# Editing a minibinder against a surface-adhesin E family protein

The target is a surface-adhesin E family protein from Limnohabitans sp.

Target sequence: MNNPDGLFFIDTKSVTEEDGIKKVWSALDYKKPQTTSNGKTYMSLQSQVQVNCKRKMARVLHMTYYSEAMLKGDTVYRQGMLHEWMEIDPSSPIYKIARKIC

Starting binder: GKKKLKYRINTEFPDDKDGELIIVEIIIVKDKKTGKITAKVWRAKGNVPPPPEDSPEYKIYEVTLEELEKLLAKNGVDLKSFGMQMILKQLAQ

All structures and outcomes here were predicted computationally, and none has been tested experimentally.

## Gly76 to Asn, Met86 to Leu

Predicted affinity fell sharply with Gly76 to Asn and Met86 to Leu. In a binder loop, Asn76 kept glycine's backbone hydrogen bond to target Tyr77 and added contact with target Asn38. Helical Leu86 still met the target's Met86 but lost its Ile94. Loop strain or poorer packing could be responsible.

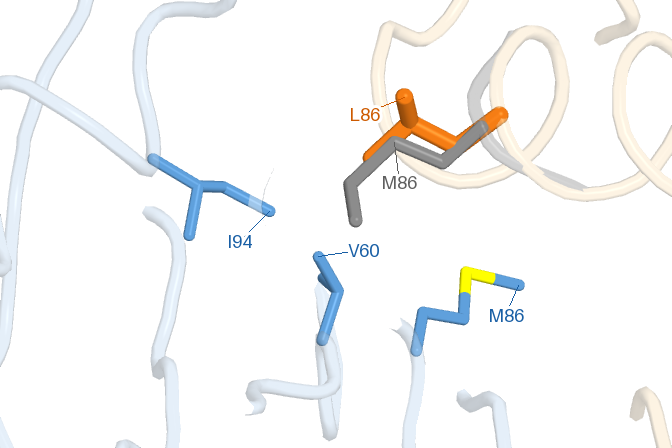
Met86 to Leu near target Val60, Met86 and Ile94, with the old side chain gray, the new orange and target residues blue. Dashes in these pictures mark polar contacts in a single prediction; only those that persist from model to model count as bonds in the text.

## Phe82 to Leu, Met86 to Leu

Phe82 to Leu with Met86 to Leu left predicted affinity about level. The smaller helical Leu82 retained target Val60, Pro93 and Ile94 but no longer reached Leu28, Ser47 or Val49. Leu86 kept both of methionine's partners, casting suspicion on Asn76 in the previous candidate.

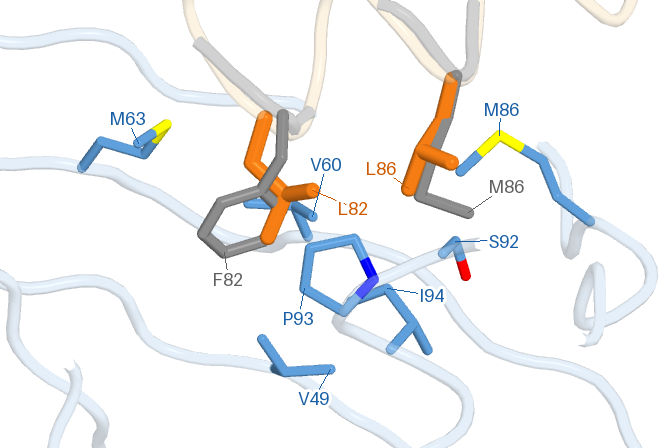
Phe82 to Leu and Met86 to Leu near target Val60, Met86, Pro93 and Ile94.

## Arg8 to Phe, Val77 to His

Arg8 to Phe and Val77 to His were together predicted to impair binding. Phe8, in the binder's first strand, preserved backbone pairing with target Leu82 and also packed against it. His77 lost valine's backbone hydrogen bond to target Ser37, possibly loosening the loop.

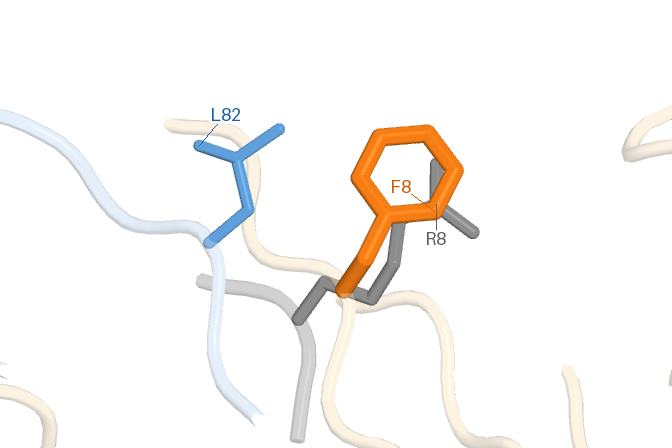
Arg8 to Phe beside target Leu82.

## Ile9 to Ser, Asn10 to Tyr

Predicted affinity hardly moved with Ile9 to Ser and Asn10 to Tyr. Ser9 traded packing against target Gln79 for a hydrogen bond, while Tyr10 maintained backbone pairing with target Gly80. Such strand pairing uses main-chain atoms, so it can survive very different side chains.

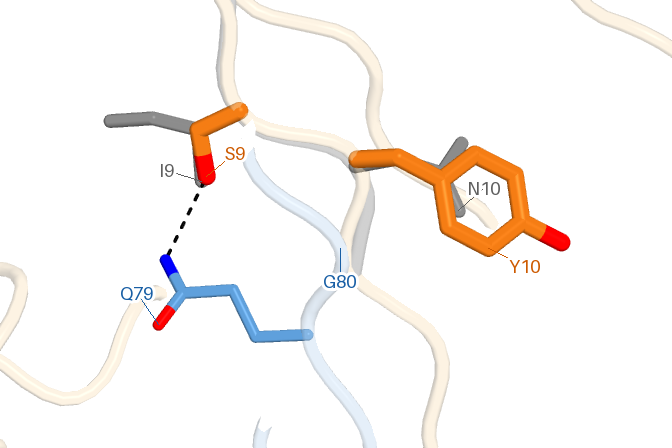
Ile9 to Ser and Asn10 to Tyr beside target Gln79 and Gly80.

## Thr11 to Ile, Ile60 to Thr

Thr11 to Ile with Ile60 to Thr increased predicted affinity. Threonine at strand position 11 had packed against target Tyr77; the larger, nonpolar isoleucine also reached target Gln79. Position 60, in the fourth strand, made no lasting target contact either way. The added packing may have helped, though neither edit was isolated. Both entered the parent sequence, the running best on which later candidates were built.

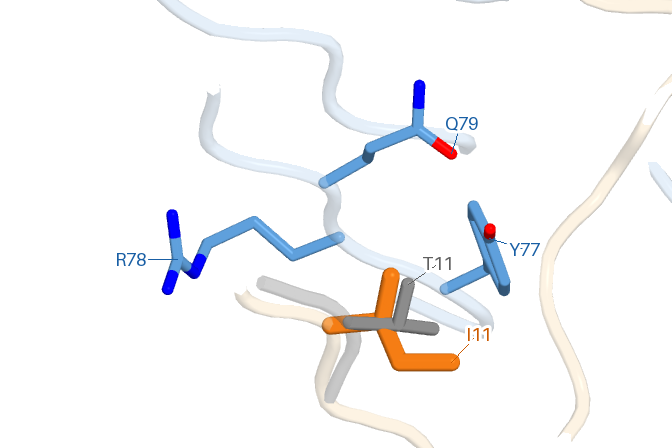
Thr11 to Ile beside target Tyr77, Arg78 and Gln79.

## Lys6 to Pro, Leu79 to Met

The candidate with Lys6 to Pro and Leu79 to Met was expected to bind about as well as its parent. Strand position 6 only grazed the target before and after, and loop residue Met79 kept leucine's backbone hydrogen bond to target Ser37.

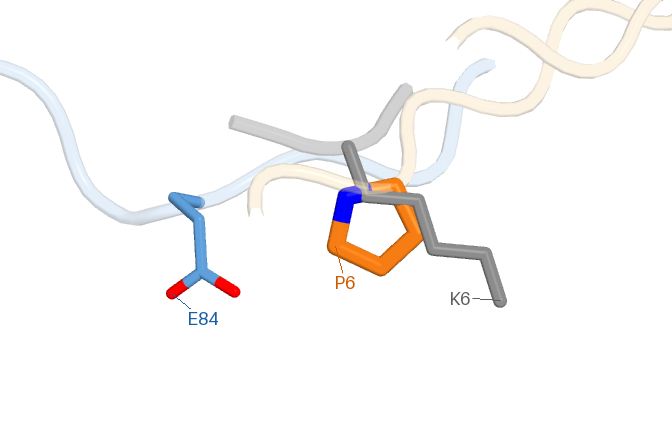
Lys6 to Pro near target Glu84.

## Ile9 to Val, Glu12 to Leu

With Ile9 to Val and Glu12 to Leu, predicted affinity decreased. Val9 packed against target Gln79 and Met81, which isoleucine only brushed in this parent. Leu12 kept backbone pairing and packing with target Arg78 but lost the salt bridge. A nonpolar side chain may suit that charged neighbor poorly.

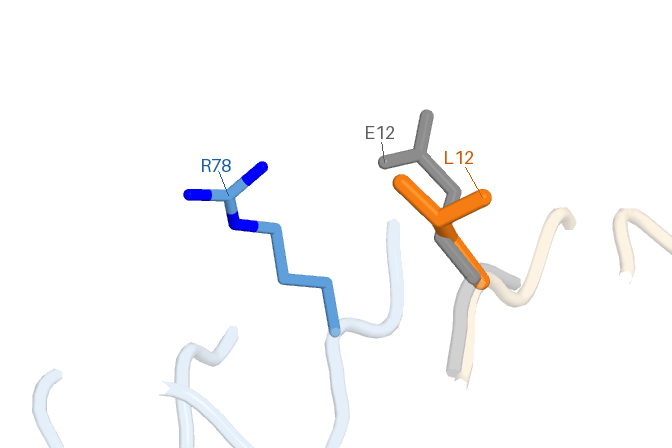
Glu12 to Leu beside target Arg78.

## Tyr7 to Leu, Ile9 to Asn

Tyr7 to Leu plus Ile9 to Asn was expected to give a much weaker binder. Tyr7 had rested against target His83 and Met86, whereas neither new strand residue held a stable contact. The binder shifted, and its Phe13 and Pro14 lost contacts with target Lys40, suggesting disruption well beyond the edited sites.

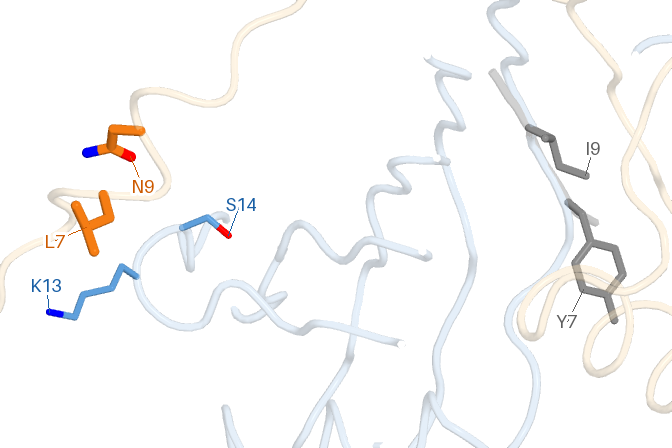
Tyr7 to Leu and Ile9 to Asn near target Lys13 and Ser14, with the old binder overlaid on the new pose.

## Lys6 to Asn, Ser81 to Leu

Lys6 to Asn and Ser81 to Leu were predicted to impair binding severely. Position 6 remained peripheral. In the loop, Leu81 packed against target Met63, Tyr65 and Gln79 but lost serine's hydrogen bond to Gln79. Nearby binder Asp78 lost contacts with target Thr36 and Ser37, so nonpolar bulk may have disturbed a polar network.

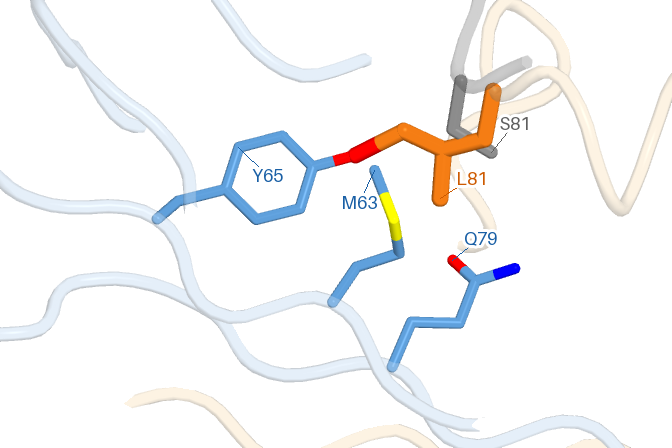
Ser81 to Leu among target Met63, Tyr65 and Gln79.

## Glu12 to Thr, Val41 to Ile

Glu12 to Thr with Val41 to Ile made little difference to predicted affinity. Thr12 retained only backbone pairing with target Arg78, suggesting that the salt bridge was dispensable. Position 41, in the third strand, still had no persistent target contact.

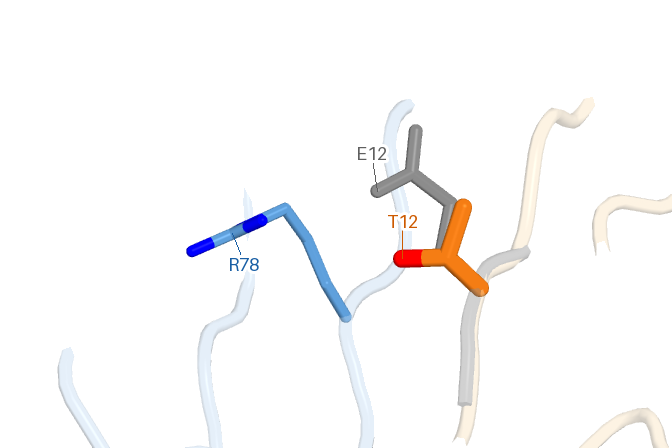
Glu12 to Thr beside target Arg78.

## Ser81 to Asn

Ser81 to Asn was predicted to improve binding. Asparagine preserved serine's packing against target Met63 and hydrogen bond to target Gln79, and added a hydrogen bond to target Tyr65. Its longer polar side chain apparently bridged partners that leucine could only touch. This edit joined the parent sequence.

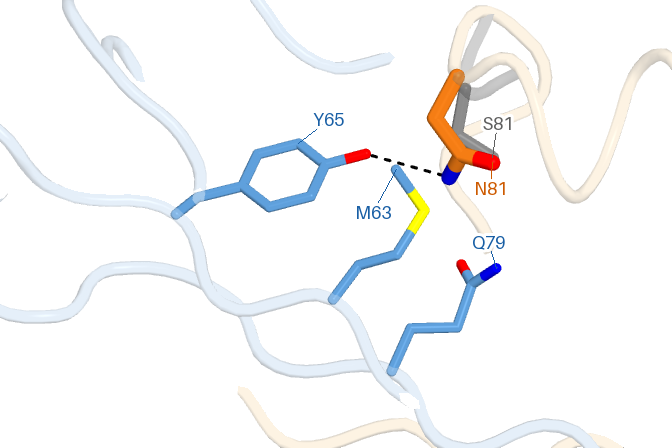
Ser81 to Asn among target Met63, Tyr65 and Gln79.

## Ile11 to Thr, Pro14 to Leu

After Ile11 to Thr and Pro14 to Leu, predicted affinity was essentially unchanged. Thr11 replaced packing with hydrogen bonds to target Tyr77 and the Arg78 backbone, perhaps an even exchange. Farther along the strand, Leu14 lost contact with target Val76 but kept the backbone hydrogen bond to target Lys40.

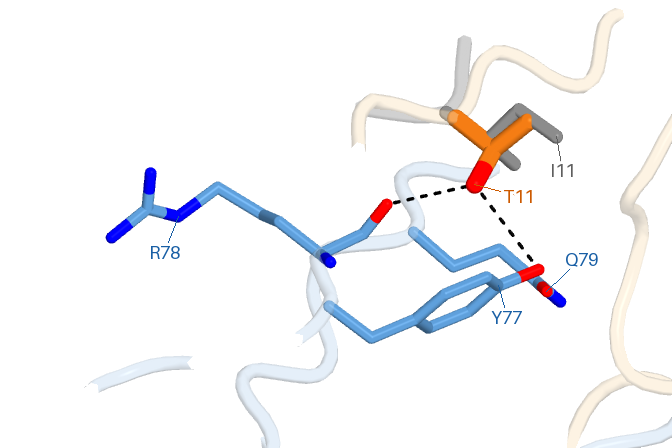
Ile11 to Thr beside target Tyr77, Arg78 and Gln79.

## Lys2 to Met, Phe82 to Lys

Predicted affinity fell steeply with Lys2 to Met and Phe82 to Lys. Loop position 2 had no consistent target contact in either form. Phe82 had lain against target Leu28, Val60, Met63, Pro93 and Ile94, whereas Lys82 packed only against target Asn2. Burying a charge is costly, which probably explains why lysine left a hydrophobic patch that leucine had partly occupied.

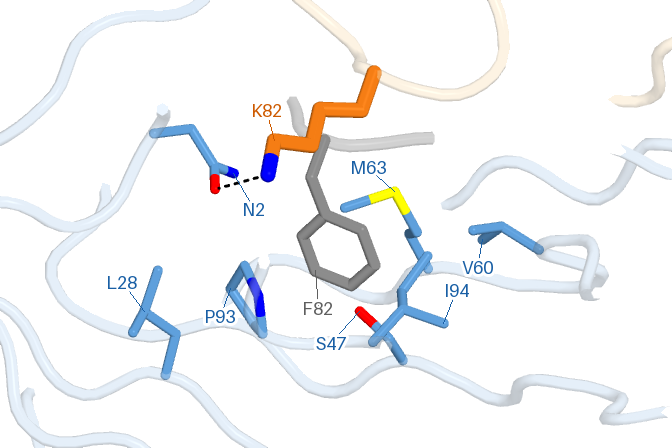
Phe82 to Lys with target Asn2, Leu28, Val60, Met63, Pro93 and Ile94.

## Tyr7 to Ala, Glu12 to Gln

Predicted affinity rose with Tyr7 to Ala and Glu12 to Gln. Ala7 gave up packing against target His83, and Gln12 lost the salt bridge to target Arg78 while keeping backbone pairing. Meanwhile, binder Met86, Ile87 and Lys89 gained contacts with target Ala58, Met81 and Asp89, respectively. Removing the ring may have let the helix settle, but the edits' contributions cannot be separated. Both were carried forward.

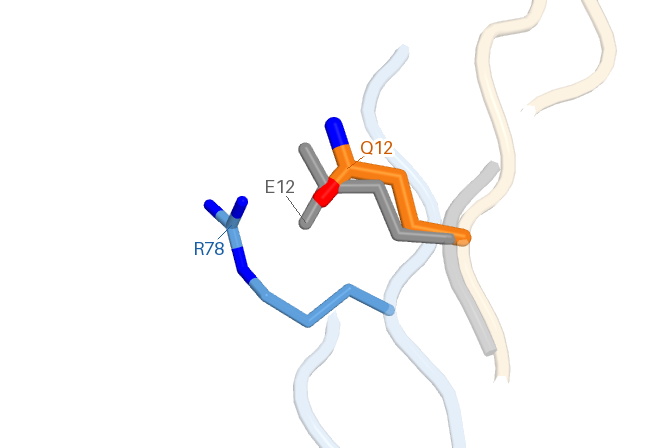
Glu12 to Gln beside target Arg78.

## Leu5 to Asn

Leu5 to Asn had no clear effect on predicted affinity. This strand position stopped packing against target Met86, but binder Lys89 took up contact there, perhaps compensating.

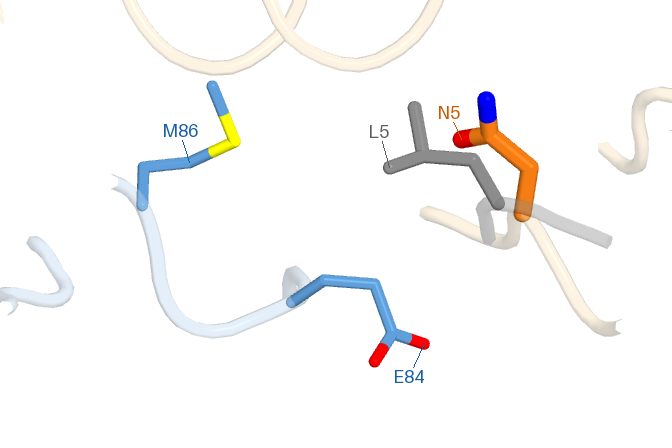
Leu5 to Asn near target Glu84 and Met86.

## Phe13 to Leu, Leu79 to Ile

Combining Phe13 to Leu with Leu79 to Ile was expected to yield a weaker binder. Ile79 kept the loop's backbone hydrogen bond to target Ser37. Leu13 retained target Tyr77 but lost Lys40, and binder Pro14 lost its hydrogen bond to that lysine. The broad aromatic ring may have steadied this end of the strand.

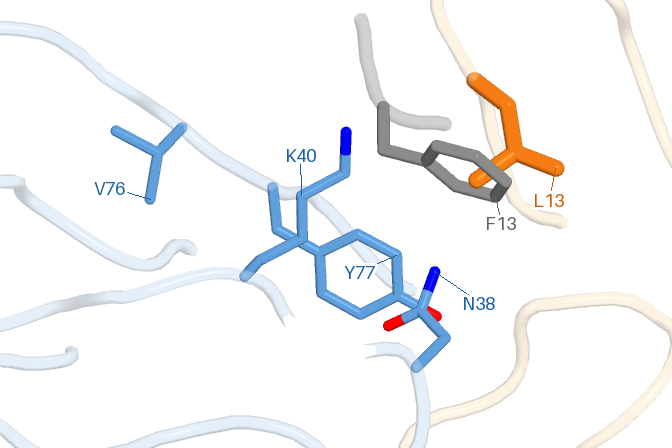
Phe13 to Leu near target Lys40, Val76 and Tyr77.

## Lys80 to Arg, Gln93 to Asp

Lys80 to Arg and Gln93 to Asp left predicted affinity roughly where it was. The loop's Arg80 lost lysine's hydrogen bond to the target Thr35 backbone, and terminal Asp93 put a like charge near target Glu87. The contacts do not explain why both were tolerated.

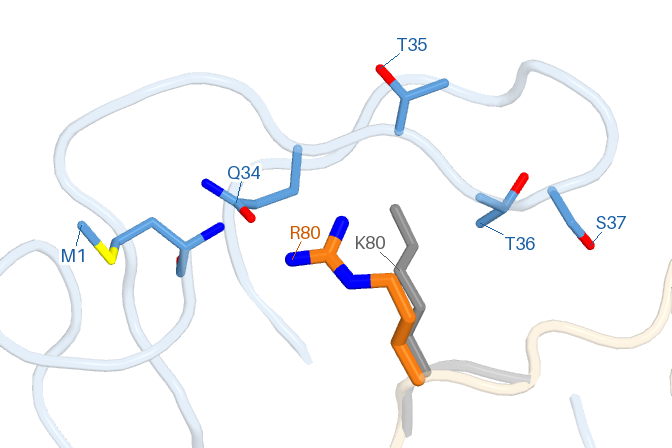
Lys80 to Arg near target Met1, Thr35 and Ser37.

## What this target wants from a binder

The best design carried Tyr7 to Ala, Thr11 to Ile, Glu12 to Gln, Ile60 to Thr and Ser81 to Asn. It was expected to be a much stronger binder than the start, with a confidently predicted interface.

Final binder: GKKKLKARINIQFPDDKDGELIIVEIIIVKDKKTGKITAKVWRAKGNVPPPPEDSPEYKTYEVTLEELEKLLAKNGVDLKNFGMQMILKQLAQ

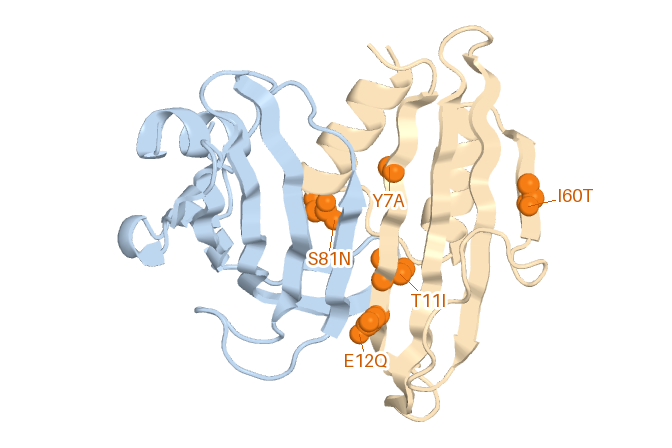
The final complex, with the target pale blue, the binder pale orange and side chains that differ from the start as orange spheres.

The predictions favored a strand pairing through binder positions 8, 10 and 12 with target Leu82, Gly80 and Arg78. Along it, they favored Phe13 against target Lys40 and Tyr77, a small residue at 7, Ile or Thr at 11, and a polar, not necessarily charged, residue at 12, although these preferences came from paired edits.

In the binder's loop, the predictions favored polar side chains: Asp78 and, most clearly, Asn81, both hydrogen bonding to target Tyr65. In the helix, they favored hydrophobic Phe or Leu at 82 against target Val60, Pro93 and Ile94, supported by Met or Leu at 86.

The edits to avoid, with the caution that each came with a partner, were a charge at 82, nonpolar bulk at 81 or 12, Asn at 76, His at 77, and Leu7 combined with Asn9.